# Editing a nanobody against a bacterial Hsp90 activator homologue

The target was a bacterial Activator of Hsp90 ATPase homologue 1/2-like C-terminal domain-containing protein.

Target sequence: MSANIYQEVIIHSSPNSVYETLLNEQQFSEVTGGAPTKIVPEEGGHFSLFGGMIEGRTIELVANERIVQAWRAANWEPGVYSIAKFDIQTKGDETLLVFTHSGFPEEQKPHLEAGWHENYWLPLQKHLSE

Starting nanobody, numbered sequentially along the chain: QVQLVESGGGLVQAGGSLRLSCAASGFISSINVMAWYRQAPGKEREWVAAISSIGGSTRYADSVKGRFTISRDNAKNTVYLQMNSLKPEDTAVYYCNVLEMVGPFRFERYWGQGTQVTVSA

Predicted structure:
């Protein structure tokens, strides 16, 4: 039994910029304030974000439209992964990011819900507004 | 409470070297990132280098690659910045920073007070 997180975020930048920033290790590292970042930007590629605090593998890529990841926090039990899905949609001159997250440890939902805003959306919006 | 104390700053001639240290007191989770930032007069604070507690993974700003080396001593909860081939443009207040995971996908960020580095021509 798994809980779901659903979030919609407006980003004042193009879908291409949002897609590339999420998959480019240099740009994502800047979003995190310089944390060591590794991203193999292909399906099956490993990623390690926030200095290894977040890790996983990319499941599906559709250029400028969708990213799906097997995603986990490093302090989860070994072998426990969740599914993070970034649906990147055009909205005028901006991006509507439709985000869903499922399969995570159910008790962690409130922290994960806040964490996506604090660690991803707000820093991403700041990075792309420059 | 995590407290960060920087040391090792000072005045040095261009081409010289300095080694900065930052000791963290208090409890820090085993998964963290220690980093150095700097702020020159009239400029925004900028990231310089970072090192993860996991595997010693490092990252450097382009402006310091090849000249600066970040390292850490996990037993002492201390991060170091070896700065070689210093240039006048490296003049800044250098700040220690720790990013730690304090809960599920919840990070805390701590800052030191800064140490002045001045590089004379």
């Amino acid at each position: 039994m798994s809980a779901n997180i659903y979030q919609e975020v407006i980003i004042h930048s193009s879908p291409n910029s949002v897609y590339e920033t999420l998959l480019n290790e240099q740009q994502f590292s800047e979003v995190t304030g310089g944390a060591p970042t590794k991203i193999v930007p292909e399906e099956g590629g490993h990623f390690s974000l926030f200095g290894g605090m977040i890790e996983g593998r990319t499941i599906e890529l559709v250029a400028n439209e969708r990213i799906v990841q097997a995603w986990r926090a490093a302090n989860w039990e070994p072998g426990v992964y969740s599914i993070a899905k970034f649906d990147i949609q055009t909205k005028g001159d901006e991006t509507l990011l439709v985000f869903t997250h499922s399969g995570f440890p159910e008790e962690q939902k409130p922290h994960l819900e806040a964490g996506w805003h604090e660690n991803y959306w707000l820093p991403l919006q700041k990075h792309l507004s420059e | 409470q995590v407290q960060l104390v920087e040391s090792g700053g000072g005045l040095v001639q261009a081409g010289g070297s300095l080694r900065l240290s930052c000791a963290a007191s208090g409890f820090i989770s085993s998964i963290n990132v220690m980093a150095w930032y700097r702020q020159a007069p009239g400029k925004e604070r900028e990231w310089v280098a970072a090192i993860s507690s996991i595997g010693g993974s490092t990252r450097y700003a382009d402006s310091v690659k090849g000249r600066f080396t970040i390292s850490r001593d996990n037993a002492k909860n201390t991060v170091y910045l070896q700065m070689n081939s210093l240039k006048p443009e490296d003049t800044a207040v250098y700040y220690c920073n720790v990013l730690e995971m304090v809960g599920p996908f919840r990070f805390e960020r701590y800052w030191g007070q800064g140490t002045q580095v001045t590089v004379s021509a």

All structures and effects on binding came from computational prediction, and none was measured.

## CDR2 and the CDR3 loop

Round 1 made two edits in the binder's CDR2, p.Ser52Tyr and p.Ser57Val. Ser52 had hydrogen-bonded to the backbone of target Gly51, while Ser57 only grazed target Pro36. The variant ranked far worse than the starting design, which remained the parent sequence. It could not be placed reliably on the target. Tyrosine may have been too bulky so close to the target backbone, though the valine could also have contributed.

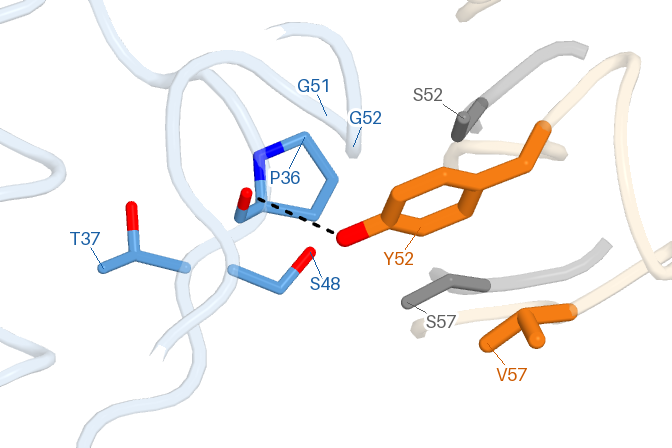
Edits p.Ser52Tyr and p.Ser57Val near target Pro36, Gly51 and Gly52, with old side chains gray, new ones orange and target residues blue. These views use one predicted model apiece and draw its polar contacts as dashes; some don't hold up in repeat predictions, and the text doesn't count them.

Round 2 tried p.Phe105Arg in CDR3. Phe105 had nestled among target Ile54, Trp71, Leu112, Gly115, Trp116, Asn119 and Tyr120, with its backbone hydrogen-bonded to Asn119. The predicted effect was strongly negative, and the edit was dropped. No convincing complex emerged, probably because this largely hydrophobic pocket offered little to compensate for burying a charge.

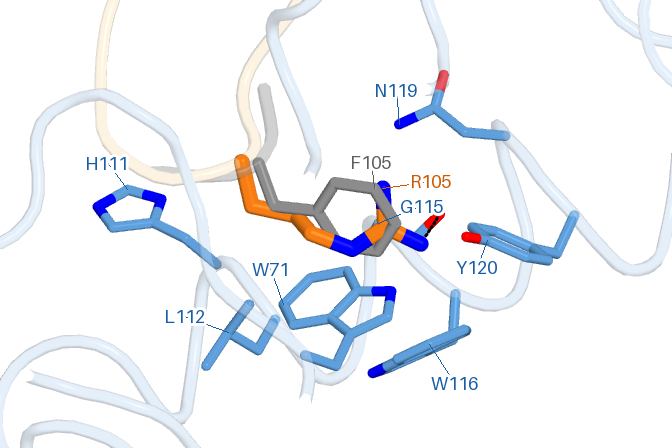
Edit p.Phe105Arg with target Trp71, Leu112, Trp116 and Tyr120.

Round 3 paired p.Met101Val with p.Pro104Tyr in CDR3. Met101 had rested on target Met53, and Pro104 on target Gln108 and His111. The pair underperformed the parent sequence in silico and was discarded. Val101 still reached Met53, but Tyr104 kept only Gln108. Losing proline's rigidity may have loosened the loop beside Phe105, although neither edit was tested alone.

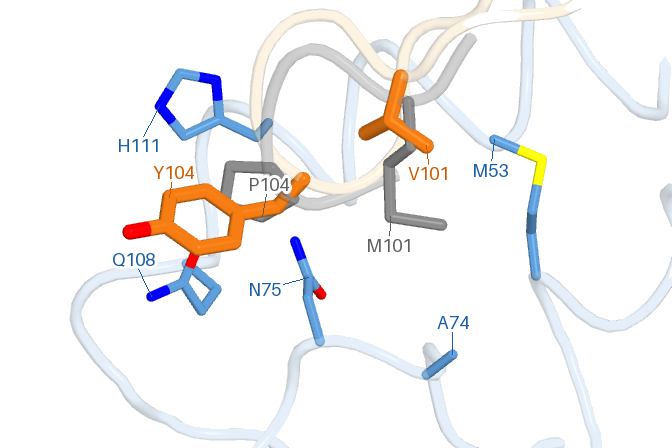
Edits p.Pro104Tyr and p.Met101Val with target Met53, Gln108 and His111.

Round 4 combined p.Ile31Ser in CDR1 with p.Phe105Pro. Ile31 had touched target Met53 and Ala74, while Phe105 filled the pocket. This design was predicted to bind worse and was set aside. Ser31 retained only Met53, Pro105 lay against target Ala73, Gln108 and Leu112, and binder Pro104 lost target His111. Both edits removed nonpolar surface, and proline cannot donate a backbone hydrogen bond, so either could have been costly.

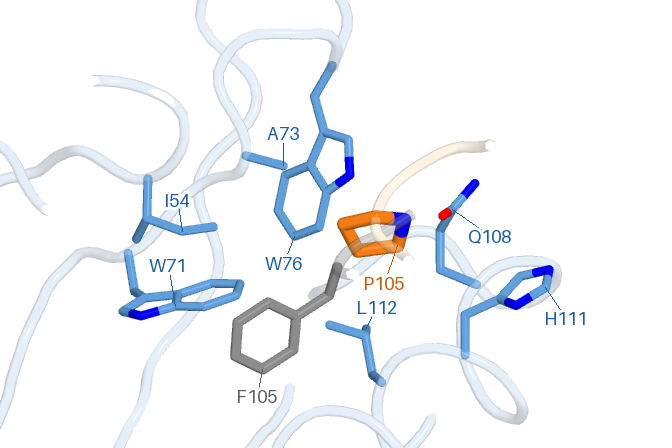
Edit p.Phe105Pro with target Trp71, Ala73, Gln108 and Leu112.

Round 5 introduced p.Met101Ser and p.Gly103Ala in CDR3. Met101 had contacted target Met53, and Gly103 only brushed target Asn75. The variant ranked better and became the parent sequence. Ser101 kept Met53, Ala103 reached target His111, and binder Pro104 exchanged His111 for target Trp76. Alanine adds a methyl group and restricts the backbone, which may have settled the loop, but its share of the gain could not be separated from serine's.

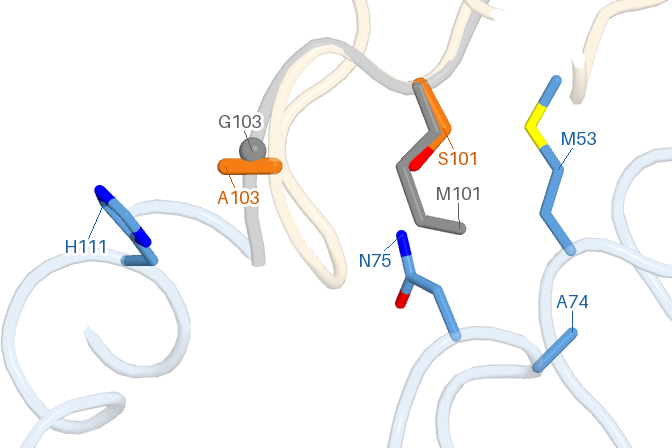
Edits p.Met101Ser and p.Gly103Ala with target Met53, Asn75 and His111.

## CDR1 and the surface around target Met53

Round 6 changed CDR1 with p.Ile31Phe and p.Asn32Phe. In the current parent sequence, Ile31 touched target Met53 and Asn75, while Asn32 hardly reached Met53. The predicted effect was positive, and both edits were carried forward. Phe31 spanned target Met53, Ala74 and Asn75, whereas Phe32 stayed marginal. Binder Val33 also gained target Ala35, and binder Ile54 gained Met53. Broader coverage by the ring at position 31 seemed the likeliest explanation, though Phe32 might have helped shape the loop.

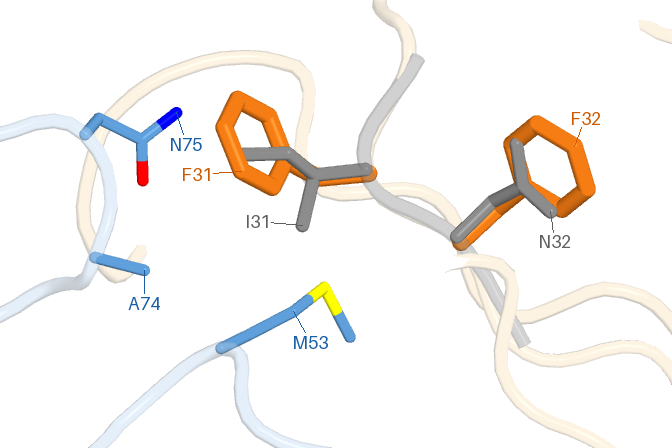
Edits p.Ile31Phe and p.Asn32Phe with target Met53, Ala74 and Asn75.

Round 7 tested p.Ser101Phe with p.Phe105Lys. Ser101 had sat against target Met53, and Phe105 in its pocket. By the model, the variant was far less likely to bind, so the parent sequence stood. Its placement was too uncertain to assign contacts. As with arginine, a charge in the hydrophobic pocket was the obvious suspect, perhaps compounded by crowding at position 101.

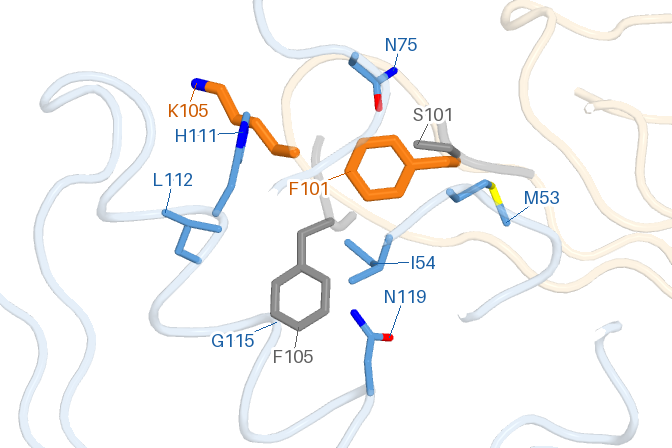
Edits p.Phe105Lys and p.Ser101Phe overlaid on the earlier design's pose, with target Met53, Ile54, Leu112 and Asn119.

Round 8 joined p.Ser57Tyr in CDR2 to p.Leu99Asp in CDR3. Ser57 had by now settled against target Pro36, and Leu99 lay against target Met53. The pair ranked far worse and was not kept. No dependable binding arrangement was found. Aspartate would be costly to strip of water beside a methionine, and tyrosine may not have fitted next to Pro36.

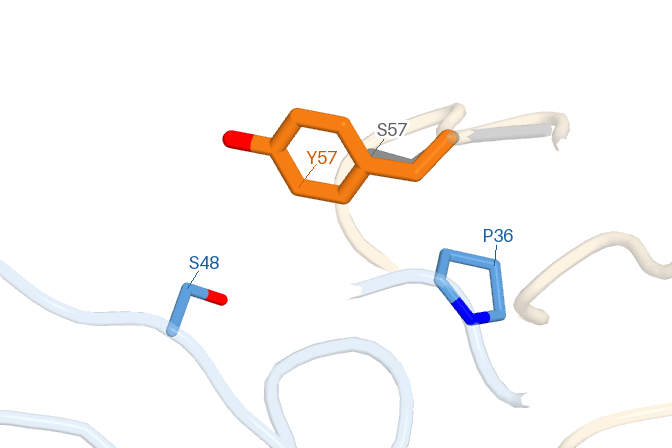
Edit p.Ser57Tyr overlaid on the earlier design's pose, with target Pro36 and Ser48.

Round 9 made p.Phe31Asp and, in CDR2, p.Ile54Leu. Phe31 had covered target Met53, Ala74 and Asn75, and binder Ile54 had touched target Gly52 and Met53. The design underperformed by a wide margin in silico and was dropped. Asp31 held only Met53, Leu54 found no consistent partner, and binder Pro104 lost a contact with Asn75. Together the edits probably stripped away too much nonpolar cover around Met53.

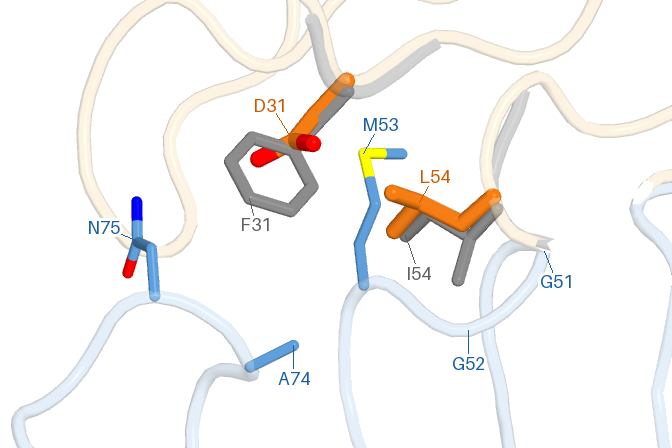
Edits p.Phe31Asp and p.Ile54Leu with target Gly52, Met53, Ala74 and Asn75.

Round 10 applied p.Phe31Leu and p.Leu99Ala to residues that had both leaned on target Met53. Predicted binding was far worse, and neither edit was retained. Leu31 touched only target Asn75, and Ala99 scarcely reached Met53. Binder Phe105 gained target Phe50, but binder Arg109 lost its hydrogen bond to the backbone of target Thr32. Since both replacements were nonpolar, the result suggested that size and reach mattered as well as hydrophobicity.

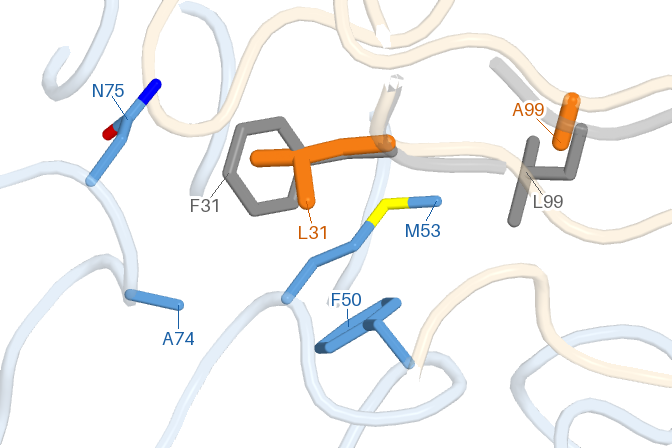
Edits p.Phe31Leu and p.Leu99Ala with target Phe50, Met53 and Asn75.

## CDR2 beside target Gly51 and Gly52

Round 11 tried p.Ser52Leu, replacing the serine that had hydrogen-bonded to the backbone of target Gly51. The variant outperformed the parent sequence in silico and took its place. Leu52 lay against target Gly52 and Met53, and the binder shifted. Its Val33 moved from target Ala35 and Pro36 to Gly51 and Met53, while its framework Tyr37 switched its hydrogen bond from the backbone of target Gly33 to that of Gly34.

Extra nonpolar contact around Met53 apparently outweighed the serine's lost hydrogen bond. Leucine may have fitted where the longer, stiffer tyrosine of round 1 could not, although that variant also carried another edit.

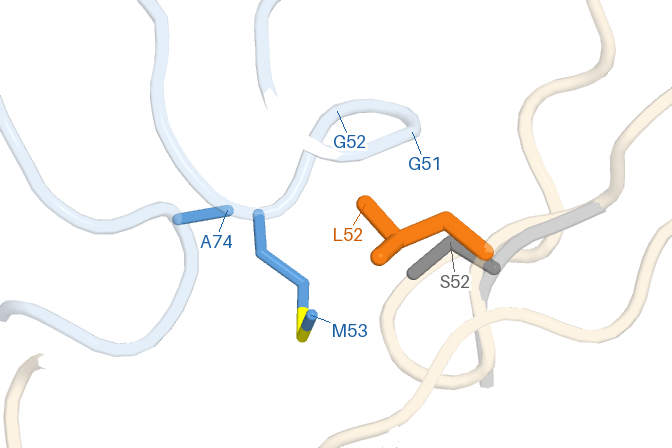
Edit p.Ser52Leu with target Gly51, Gly52 and Met53, the old binder overlaid on the new pose.

## CDR3 and the binder's interface arginines

Round 12 made p.Phe105Ala, at the residue whose ring still sat among target Trp71, Leu112, Trp116 and their neighbours. It ranked worse and was discarded. Ala105 preserved the backbone hydrogen bond to target Asn119 but none of the ring's contacts, suggesting that filling the pocket had value beyond that bond.

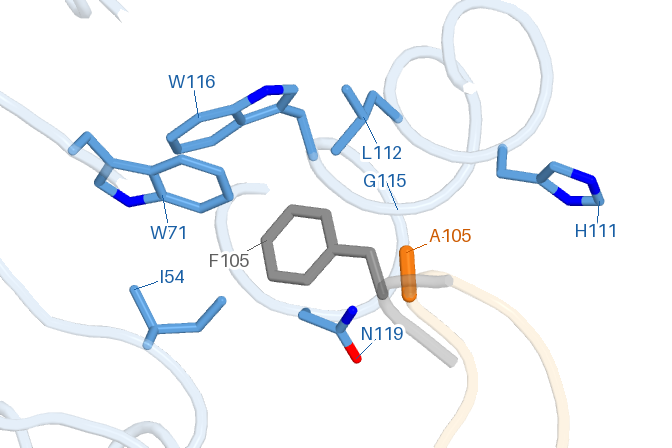
Edit p.Phe105Ala with target Trp71, Leu112, Trp116 and Asn119.

Round 13 tested p.Arg109Leu in CDR3. Arg109 had hydrogen-bonded to the backbone of target Thr32 and rested against target Gly33. The predicted effect was negative, so arginine stayed. Leu109 made no lasting contact, and binder Arg59 lost its bond to the backbone of target Gly51. Leucine presumably lacked both the length and the hydrogen-bond donors needed here.

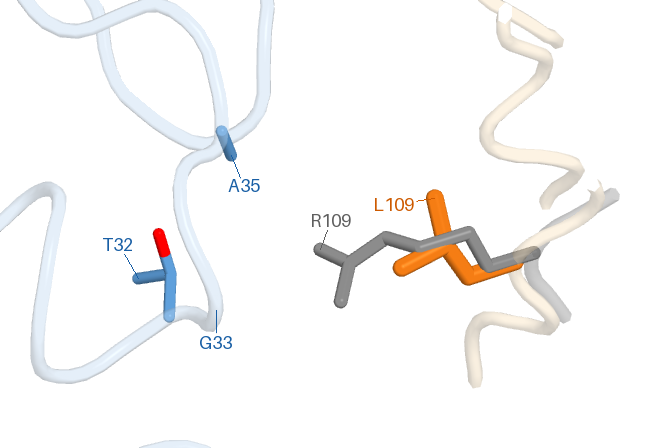
Edit p.Arg109Leu with target Thr32, Gly33 and Ala35.

Round 14 introduced p.Arg59Phe in CDR2. Arg59 had hydrogen-bonded to target Ser48 and the backbone of target Gly51. The variant ranked about the same, and the parent sequence was kept. Phe59 lay across target Ser48, Gly51 and Gly52, so contact from the flat ring may have roughly repaid the lost bonds.

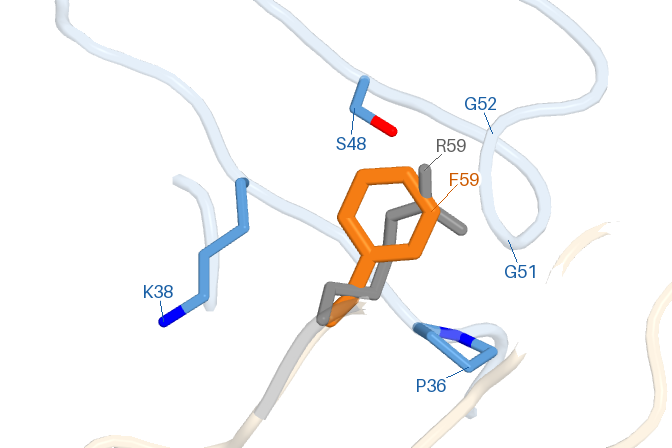
Edit p.Arg59Phe with target Ser48, Gly51 and Gly52.

Round 15 combined p.Leu99Gly and p.Pro104Arg. Leu99 had contacted target Phe50 and Met53, and Pro104 target Gln108 and His111. The model rated this design much less likely to bind, and it was dropped. Its position on the target was unresolved. Both edits could have made CDR3 more flexible, and glycine also removed a hydrophobic side chain.

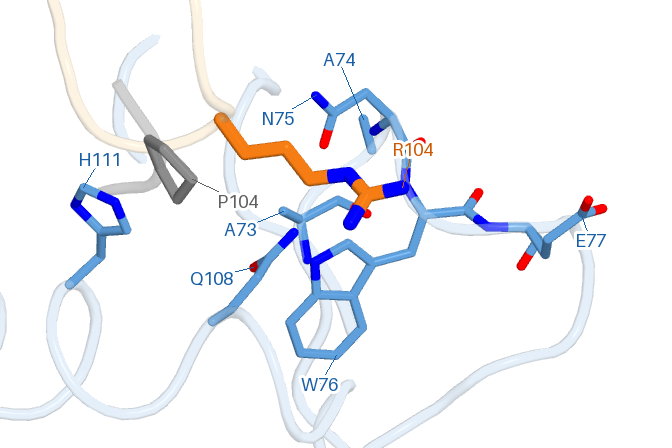
Edit p.Pro104Arg overlaid on the earlier design's pose, with target Trp76, Gln108 and His111.

Round 16 applied p.Phe105Ser to the residue occupying the target pocket. The variant was predicted to bind far worse and was not kept. Ser105 touched only target Ala114, the bond to target Asn119 disappeared, and binder Pro104 lost target Gln108. A small polar residue seemingly let the loop slip, which could explain why it fared worse than alanine.

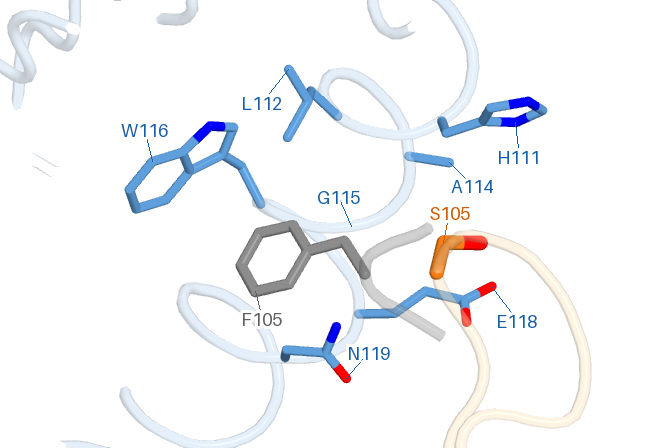
Edit p.Phe105Ser with target Leu112, Ala114, Trp116 and Asn119.

## The whole interface

The best design came from round 11 and carried p.Ile31Phe, p.Asn32Phe, p.Ser52Leu, p.Met101Ser and p.Gly103Ala. It ranked far better than the start, with a confidently predicted interface.

Final sequence: QVQLVESGGGLVQAGGSLRLSCAASGFISSFFVMAWYRQAPGKEREWVAAILSIGGSTRYADSVKGRFTISRDNAKNTVYLQMNSLKPEDTAVYYCNVLESVAPFRFERYWGQGTQVTVSA

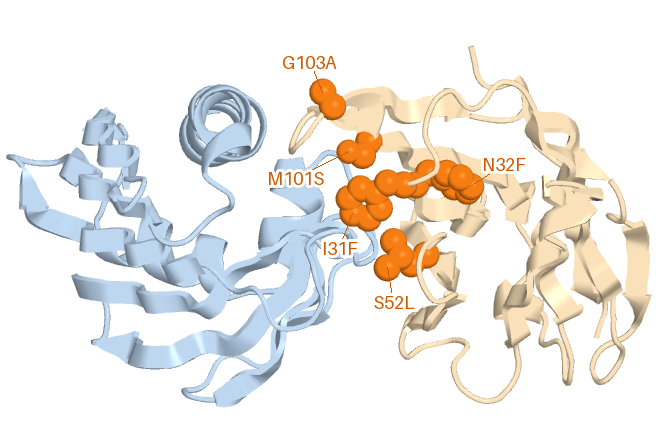
The final complex, with the target pale blue, the binder pale orange and side chains that differ from the start as orange spheres.

The predictions favored a binder with phenylalanine at position 105, filling the pocket lined by target Ile54, Trp71, Leu112, Trp116 and Tyr120. They also favored sizeable nonpolar side chains around target Met53, supplied by binder Phe31, Leu52 and Leu99 alongside the unedited Val33 and Phe107. Within that group, only Leu52 was tested alone. In CDR3, the preferred combination was small residues at 101 and 103 with proline retained at 104.

At the polar edge, the model preferred binder Arg109 reaching the backbone of target Thr32, while position 59 accepted arginine or phenylalanine. The binder's framework added untested contacts: Tyr37 bonded to target Gly34, and target Lys38 met Trp47, the Tyr60 backbone and, through a salt bridge, Asp62.

The predictions argued most clearly against charged or small residues at binder position 105. On the weaker evidence of paired edits, they also disfavored acidic or smaller side chains at 31 and 99, tyrosine at 52, and added bulk at 57.